A lone glutamine sits among glutamates, an aspartate and several hydrophobic side chains on one largely helical face of this target, the minor capsid protein from Eubacteriales (possibly just one domain of it). The binder was a 120-residue nanobody. Every structure here was computed, and any effect on binding is a prediction rather than a measurement.

Target: MDKGKEPLDKNWKSSTIKYDTQLFAENQIEFMKEIGISINFSNISDDDYVAIEEKVSEYLQKKGFNEDYSPNEDGKMCESILDML

Starting nanobody: EVQLVESGGGLVQPGGSLRLSCTTSTSDFSSYWMGWYRQAPGKQRELVASITPGGRTFYADSMKGRFTISRDNARNTVFLEMNNLTTEDTAVYYCNALLYRRGLGSQIYWGQGTQVTVSS

Predicted structure:
């Protein structure tokens, strides 16, 4: 949702309101480091965003689901990270 | 609902090659992360290879160099080329499709599998 359109009916200040230089929460960053993403989370480049999407989606596919095909806790973490991109 | 149909399995001698195919029923195939998994008797299902919507590939370490995953978005098909096969590659091979859409969560689908048997 968070892209170029109002959250309901109004234009957001789309370019100005991020409350810190980190896009991701601390637990999301810790998870990404644990699965092997090695980037500068204080200055994320366009190539870094691509690497995050690919690595997190790969992990989601490999380890993100229970035997009944519902997302497990790692899967939900992966989804939360992908939602930020 | 997405249906996945694997084909191309069979019996092959050690050192041989096989090409597996997986055709999907979705109209939005290009948006799916596709993968191949396998399960040998008495073992857990394991990743063999996966391929992103954009065509980037990932392989389990033990498969690197022998197996190649590819996709044909026009034919809704993902392939696994398997070379230099050994008896340890004997397993049921499963096709997998992952759809993720921002804010909507994720869905994963599995095929019924195709048997690959490597035996002299």
């Amino acid at each position: 949702m968070d892209k170029g359109k109002e959250p309901l009916d109004k234009n957001w200040k789309s370019s100005t309101i991020k409350y810190d230089t980190q896009l991701f929460a601390e637990n999301q960053i810790e998870f990404m480091k644990e699965i092997g993403i090695s980037i500068n989370f204080s200055n994320i480049s366009d190539d870094d965003y691509v690497a995050i999407e690919e690595k997190v989606s790969e992990y989601l596919q490999k380890k993100g689901f229970n035997e009944d095909y519902s997302p497990n806790e790692d899967g939900k973490m992966c989804e939360s990270i992908l939602d930020m991109l | 609902e997405v249906q996945l149909v694997e084909s191309g399995g069979g019996l092959v001698q050690p050192g041989g090659s096989l090409r597996l195919s997986c055709t999907t029923s979705t109209s939005d195939f290009s948006s799916y992360w596709m993968g191949w998994y396998r399960q040998a008797p008495g073992k857990q299902r394991e990743l063999v290879a996966s391929i992103t919507p954009g065509g980037r590939t990932f392989y389990a370490d033990s498969m690197k160099g022998r197996f190649t995953i590819s996709r044909d978005n026009a034919r809704n098909t993902v392939f696994l080329e398997m070379n230099n096969l050994t008896t340890e590659d004997t397993a049921v091979y499963y096709c997998n499709a992952l759809l993720y859409r921002r804010g909507l969560g994720s869905q994963i689908y599995w095929g019924q599998g195709t048997q690959v048997t490597v035996s002299s």

Numbering runs sequentially along each chain, with no antibody scheme applied. All substitutions were in the nanobody, and each trial was compared with the parent, meaning the best design up to that point. The starting design could not be placed reliably on the target.

Trial 1, L98I/Y100F, gave a predicted loss. These CDR3 substitutions moved a branch closer to the backbone and removed a ring hydroxyl. Neither parent nor variant docked convincingly, so no contact could explain the difference.

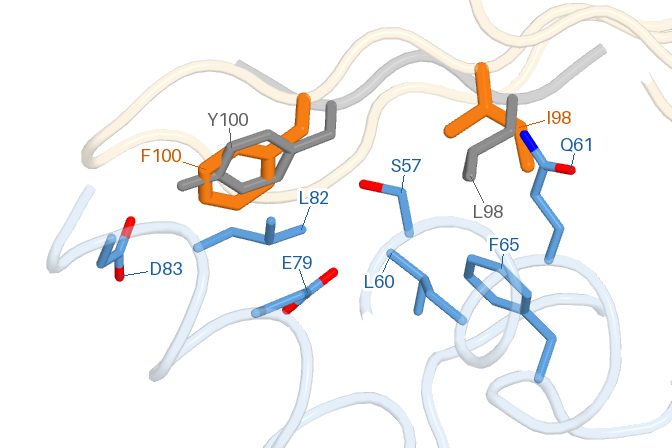
L98I and Y100F near target L60, Q61, F65 and L82, with old side chains in gray, new ones in orange and target residues in blue. Each close-up shows one of several predicted models, with close polar atoms joined by dashes; the text follows the consensus of the predictions, so the two can differ.

With F58L/N96L, trial 2 was predicted to bind more weakly. Leucine replaced an aromatic ring in CDR2 and a polar amide at the base of CDR3. The binding geometry remained uncertain, and so did the cause.

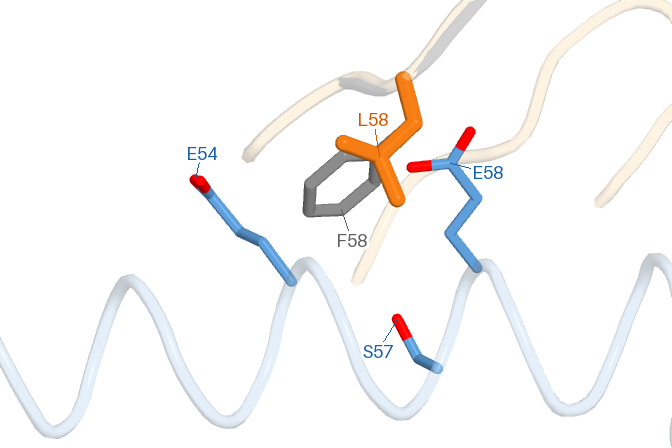
F58L beside target E54, S57 and E58, with the old binder laid onto the new pose.

R56P/I108T, in trial 3, brought a predicted loss. CDR2 traded a positive charge for a rigid proline, and CDR3 traded a hydrophobic side chain for a smaller, polar one. There were still no trustworthy contacts to compare.

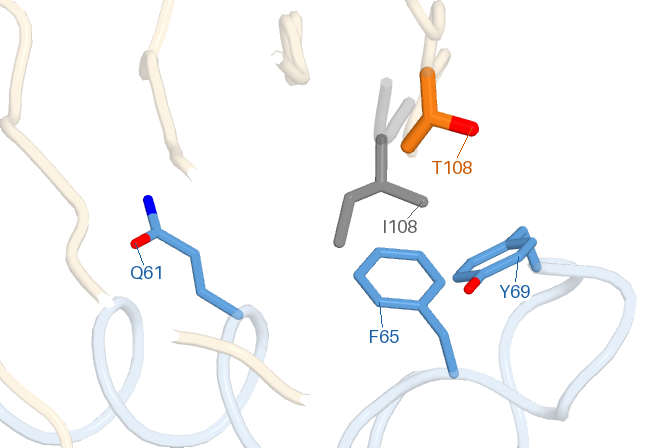
I108T with target Q61, F65 and Y69.

Trial 4 introduced R102N/G105D, and predicted binding weakened. Both substitutions made CDR3 more negative. That could be unhelpful against an acidic target, but with no dependable model of the complex this was only a guess.

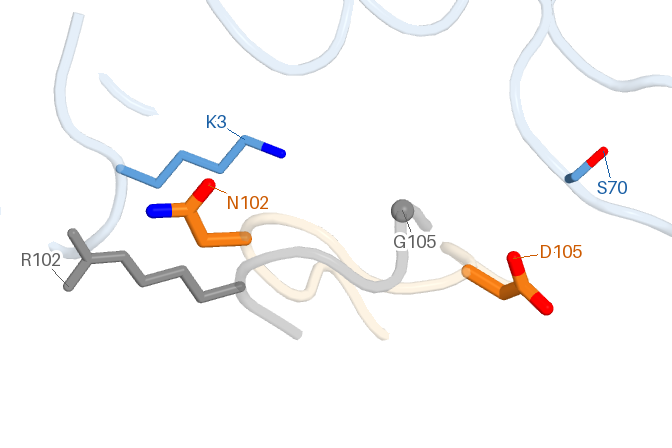
R102N and G105D near target K3 and S70, with the old binder superimposed on the new pose.

For trial 5, M34L/R102P/I108L, the result was a predicted loss. A conservative swap in CDR1 accompanied a proline and a reshaped aliphatic side chain in CDR3. The nanobody again found no clear placement, leaving the result unexplained.

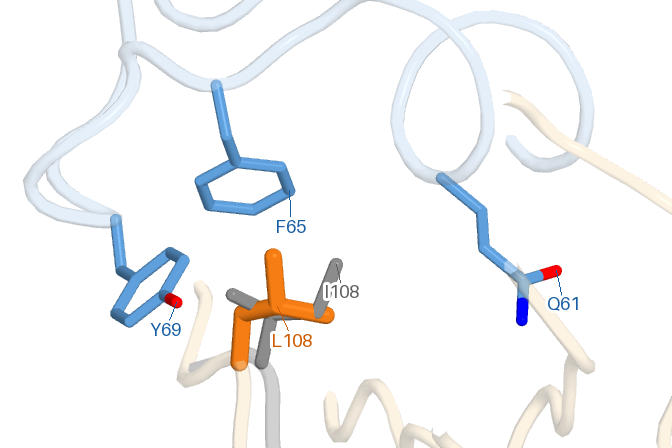
I108L alongside target Q61, F65 and Y69.

Trial 6, F58T/Y100F, gave a predicted gain and became the parent. The nanobody now had a credible pose. In CDR3, F100 lay against target E79, L82 and D83, where a flat ring could cover the leucine and the nonpolar stems of the acids. In CDR2, T58 only grazed target E58. Y100F had also been part of the predicted loss in trial 1, so the credit belonged to the pair.

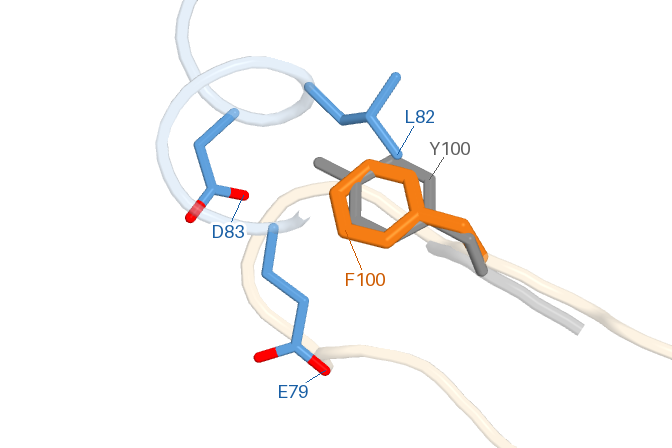
Y100F with target E79, L82 and D83.

G35L/R56Y made up trial 7, which was predicted to bind much more weakly. In the parent, G35 of CDR1 just brushed target Q61, and R56 formed a salt bridge with target E54. The variant could no longer be placed reliably. Leucine may have crowded a spot where glycine left room, and tyrosine had no charge to offer the glutamate.

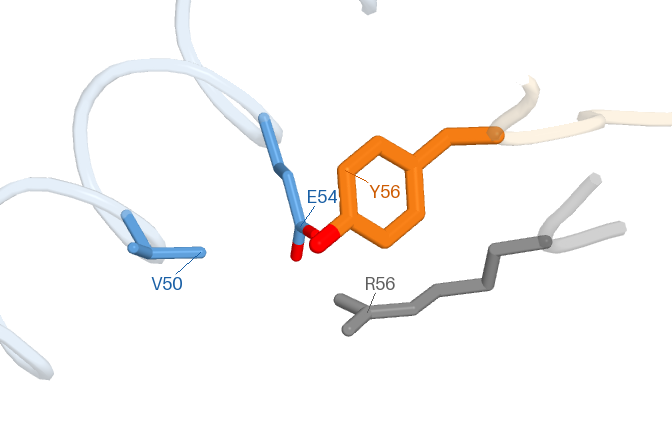
R56Y near target V50 and E54.

Trial 8 rewrote a stretch of CDR2 with T52S/P53K/G54R, for a predicted gain. None of the old residues had made steady contact with the target. Now S52 hydrogen-bonded to target E54, K53 formed a salt bridge with E53, and R54 paired with both glutamates while resting on V50. Long, positive side chains plausibly suited this acidic stretch of helix. All three substitutions were carried forward.

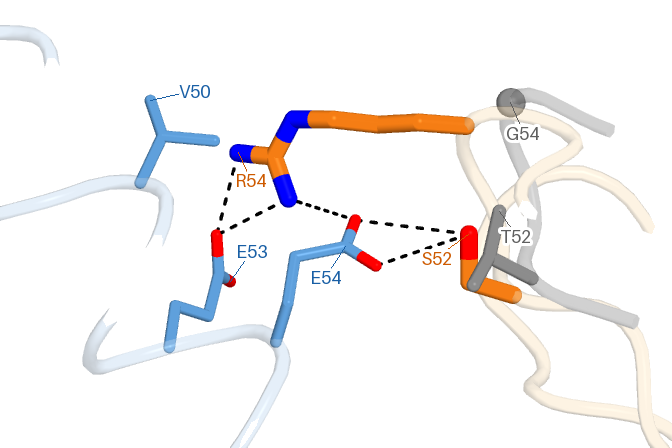
G54R and T52S with target V50, E53 and E54.

In trial 9, K53F/R54H/R102V produced a large predicted loss. F53 and H54 made only glancing contact with target E53, in place of the salt bridges and the packing on V50. In CDR3, R102 had lain against target D83 and hydrogen-bonded to its backbone, whereas V102 scarcely reached L82 and D83. Framework Y37 gained packing and a hydrogen bond with target Q61, which apparently could not offset removing so much positive charge.

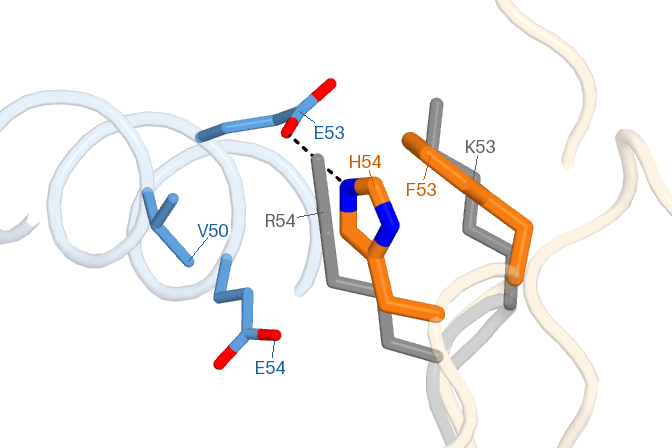
R54H and K53F facing target V50, E53 and E54.

Trial 10, F100M/I108L, was predicted to bind far more weakly. The parent's F100 had covered target E79, L82 and D83, and its I108 had rested on target F65 and Y69. The variant had no reliable pose. Both replacements were still hydrophobic, which suggested that shape mattered at one or both positions.

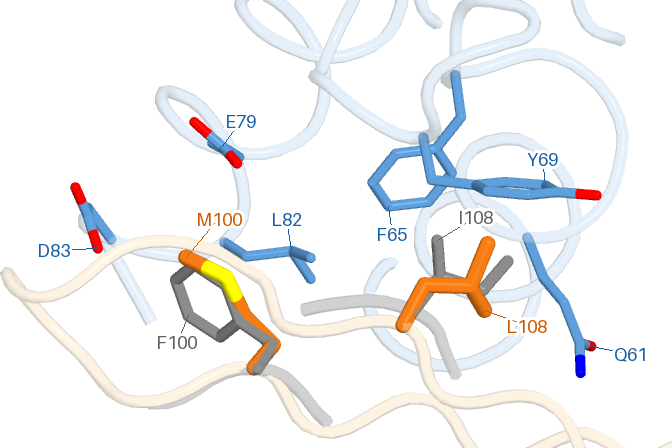
F100M and I108L with target F65, Y69, E79, L82 and D83.

A large predicted loss followed F100H/S106R in trial 11. The parent's S106, in CDR3, had fitted against target E79 and hydrogen-bonded to it through both backbone and side chain. The variant failed to dock convincingly. Arginine complemented E79 in charge but may have been too large for that close fit, and histidine offered target L82 a smaller, more polar ring than phenylalanine.

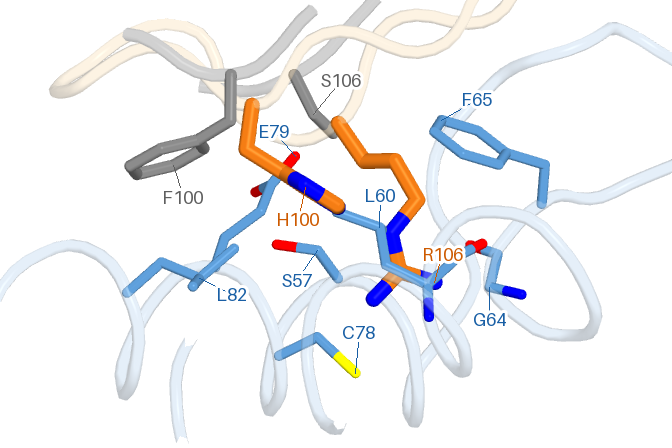
S106R and F100H near target F65, E79 and L82, with the variant laid onto the earlier design's pose.

Trial 12 tested S50T/I108P and came out as a predicted loss. In CDR2, T50 packed against target Q61, which serine had only skimmed, and P108 kept isoleucine's contacts with F65 and Y69. Elsewhere, Y37 gained a hydrogen bond to the backbone of target Q61, T58 gained one to K62, and R54 packed against E54. The contacts did not account for this outcome.

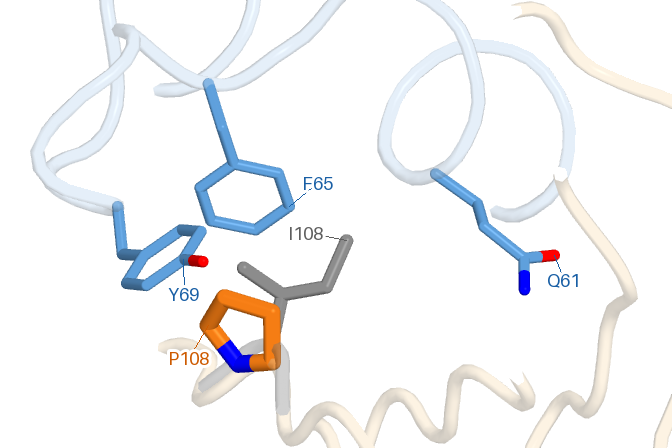
I108P next to target Q61, F65 and Y69.

With R56W/G103R in trial 13, predicted binding fell sharply. R56 had lain along target E54, and W56 covered V50 as well. In CDR3, R103 preserved glycine's backbone hydrogen bond to target D83. Since the contacts survived, they offered little explanation. Losing a positive charge near E54, or the backbone freedom of glycine, might have been the cost.

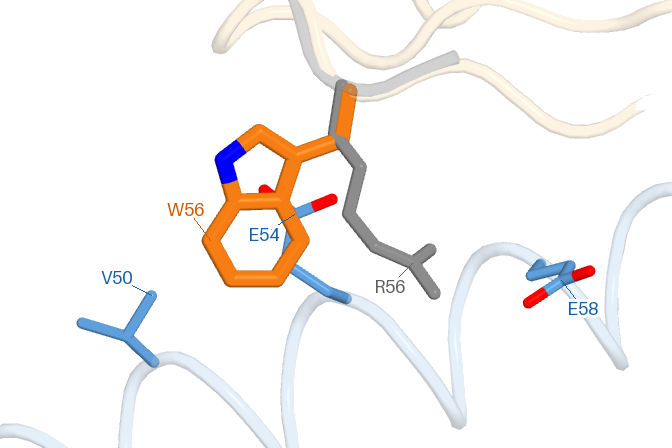
R56W with target V50, E54 and E58.

Trial 14, W33N/R56K, delivered a large predicted gain and became the parent. In CDR1, W33 had spread across target E54, S57 and E58. N33 gave up that packing and made a backbone hydrogen bond to Q61. K56 stayed against E54 and kept the positive charge, while T58 gained a hydrogen bond to target E58. Removing a bulky ring from this polar surface may have let the nanobody seat better, although the two substitutions were never separated.

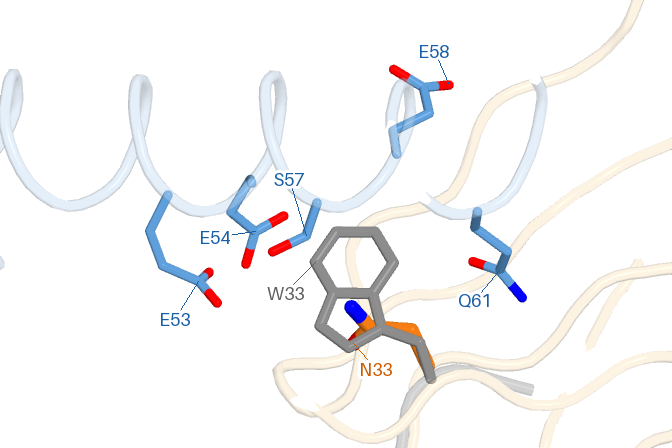
W33N with target E54, S57, E58 and Q61.

S50R/L98R/S106N, in trial 15, was predicted to bind much more weakly. In the parent, L98 nestled among target S57, L60, Q61 and F65, S106 hydrogen-bonded to E79, and S50 lightly touched E58. No dependable pose remained afterwards. Arginine at 98 would have pushed a charge into a partly hydrophobic patch, and the larger side chains at 50 and 106 may also have lacked room.

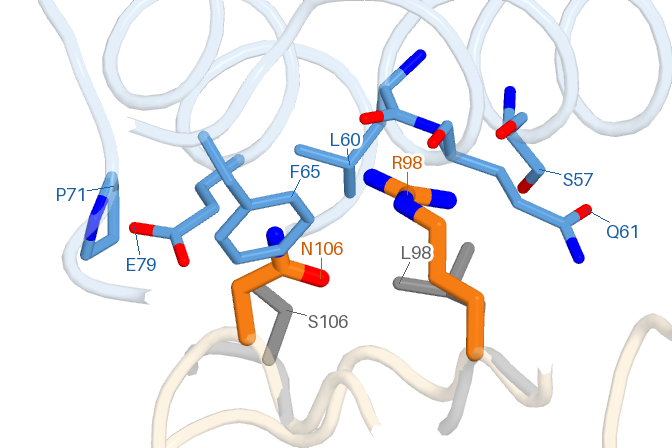
L98R and S106N near target L60, Q61, F65 and E79, with the variant superimposed on the earlier design's pose.

Trial 16 combined S52N/K56Y/F100I, and the predicted loss was large. N52 lost serine's hydrogen bond to target E54, and Y56 still lay against that glutamate but without a charge. I100 touched S57 and L82, no longer reaching E79 or D83. R54 also left target V50, L98 left S57, and R102 moved from D83 to L85. The fit seemed to have been disturbed at both CDR2 and CDR3.

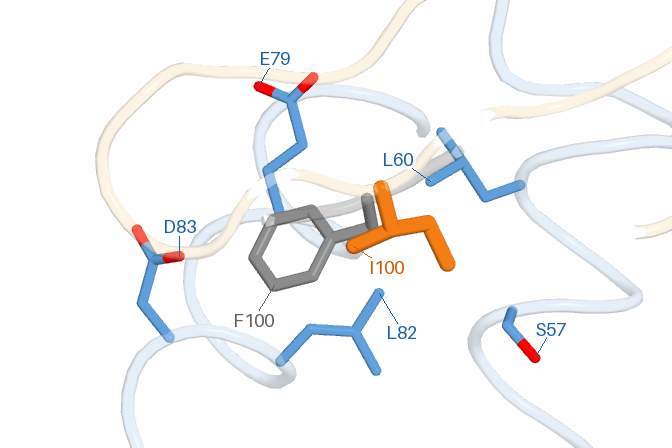
F100I with target S57, E79, L82 and D83.

For M34G/L98W, trial 17, the prediction was much weaker binding. Position 34 hardly touched target Q61 before or after. W98 kept leucine's contacts with S57, L60 and Q61 and hydrogen-bonded to Q61, but lost F65. Framework Y37 and Q44 gained hydrogen bonds to target Q61 and E67, respectively, while the N33 and T58 hydrogen bonds and the K56 packing disappeared. Tryptophan may have shifted the nanobody, or glycine may have loosened the core that residue 34 normally helps fill.

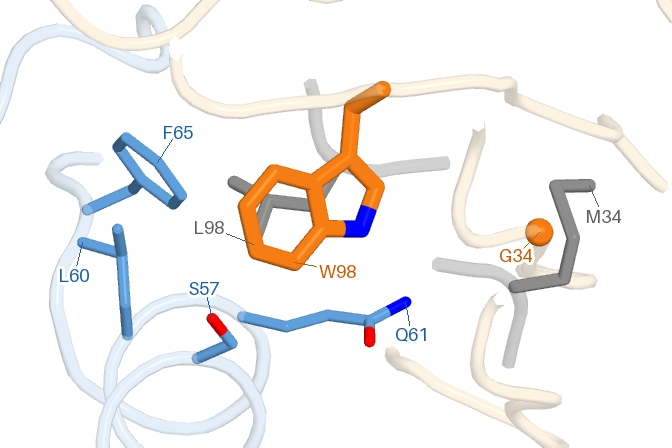
L98W and M34G with target S57, L60, Q61 and F65.

Trial 18, F100Y/R102K, left predicted binding essentially unchanged, and the parent was kept. Y100 still packed against target L82 and traded packing on E79 and D83 for hydrogen bonds to the D83 side chain and the backbone of L82 and D83. K102 stayed against D83, as arginine had, and hydrogen-bonded to the backbone of L85. Keeping a six-membered ring and a positive charge appeared to be enough here.

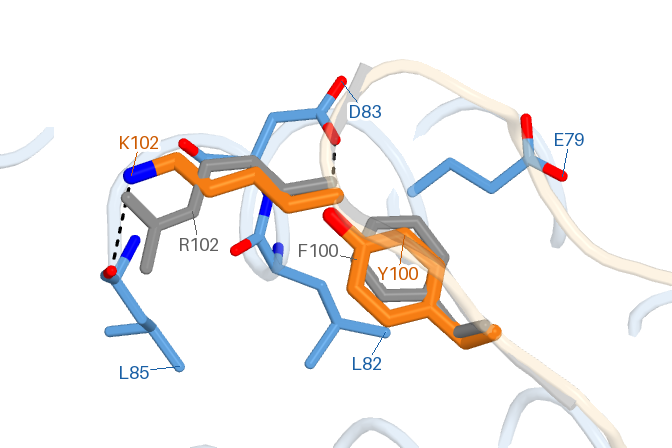
F100Y and R102K with target E79, L82, D83 and L85.

The best design overall came from trial 14. It carried W33N/T52S/P53K/G54R/R56K/F58T/Y100F, had a confidently modelled interface, and was predicted to bind far more tightly than the start.

Final nanobody: EVQLVESGGGLVQPGGSLRLSCTTSTSDFSSYNMGWYRQAPGKQRELVASISKRGKTTYADSMKGRFTISRDNARNTVFLEMNNLTTEDTAVYYCNALLFRRGLGSQIYWGQGTQVTVSS

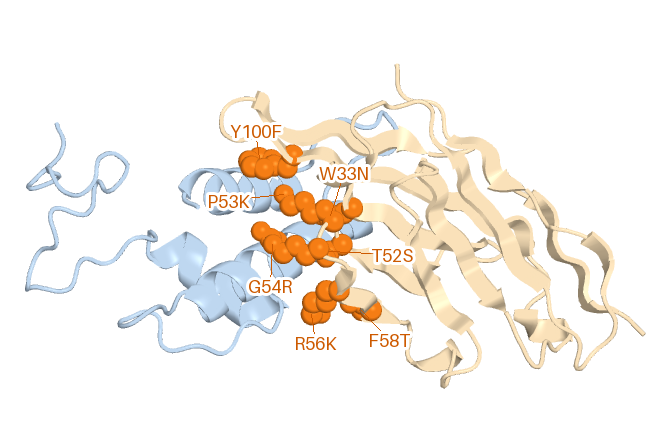
The final complex, with the target in pale blue, the nanobody in pale orange and side chains that differ from the start as orange spheres.

Because every trial changed several residues, the preferences at individual positions remained inferences. Against the acidic helix bearing target E53, E54 and E58, the predictions favored long, positive side chains at nanobody positions 53, 54 and 56, with small hydroxyl-bearing residues at 52 and 58. Around target Q61, they favored asparagine over tryptophan at 33, glycine at 35, and N96 as a hydrogen-bond partner. The hydrophobic patch of target L60, F65 and Y69 was served by L98, I108 and framework W110, while framework Y37 and L47 lay against target K62. At target E79, L82 and D83, the favored arrangement was phenylalanine or tyrosine at 100, arginine or lysine at 102, glycine at 103 and serine at 106.

The predictions argued against stripping positive charge from CDR2, placing an aromatic ring at 56, enlarging 35, 50 or 106, and replacing L98 or I108, even with similar hydrophobic residues. Extra contacts or extra arginines did not by themselves bring a predicted gain. The models favored positive charge where it could reach the acids, together with closely fitting hydrophobic side chains in CDR3.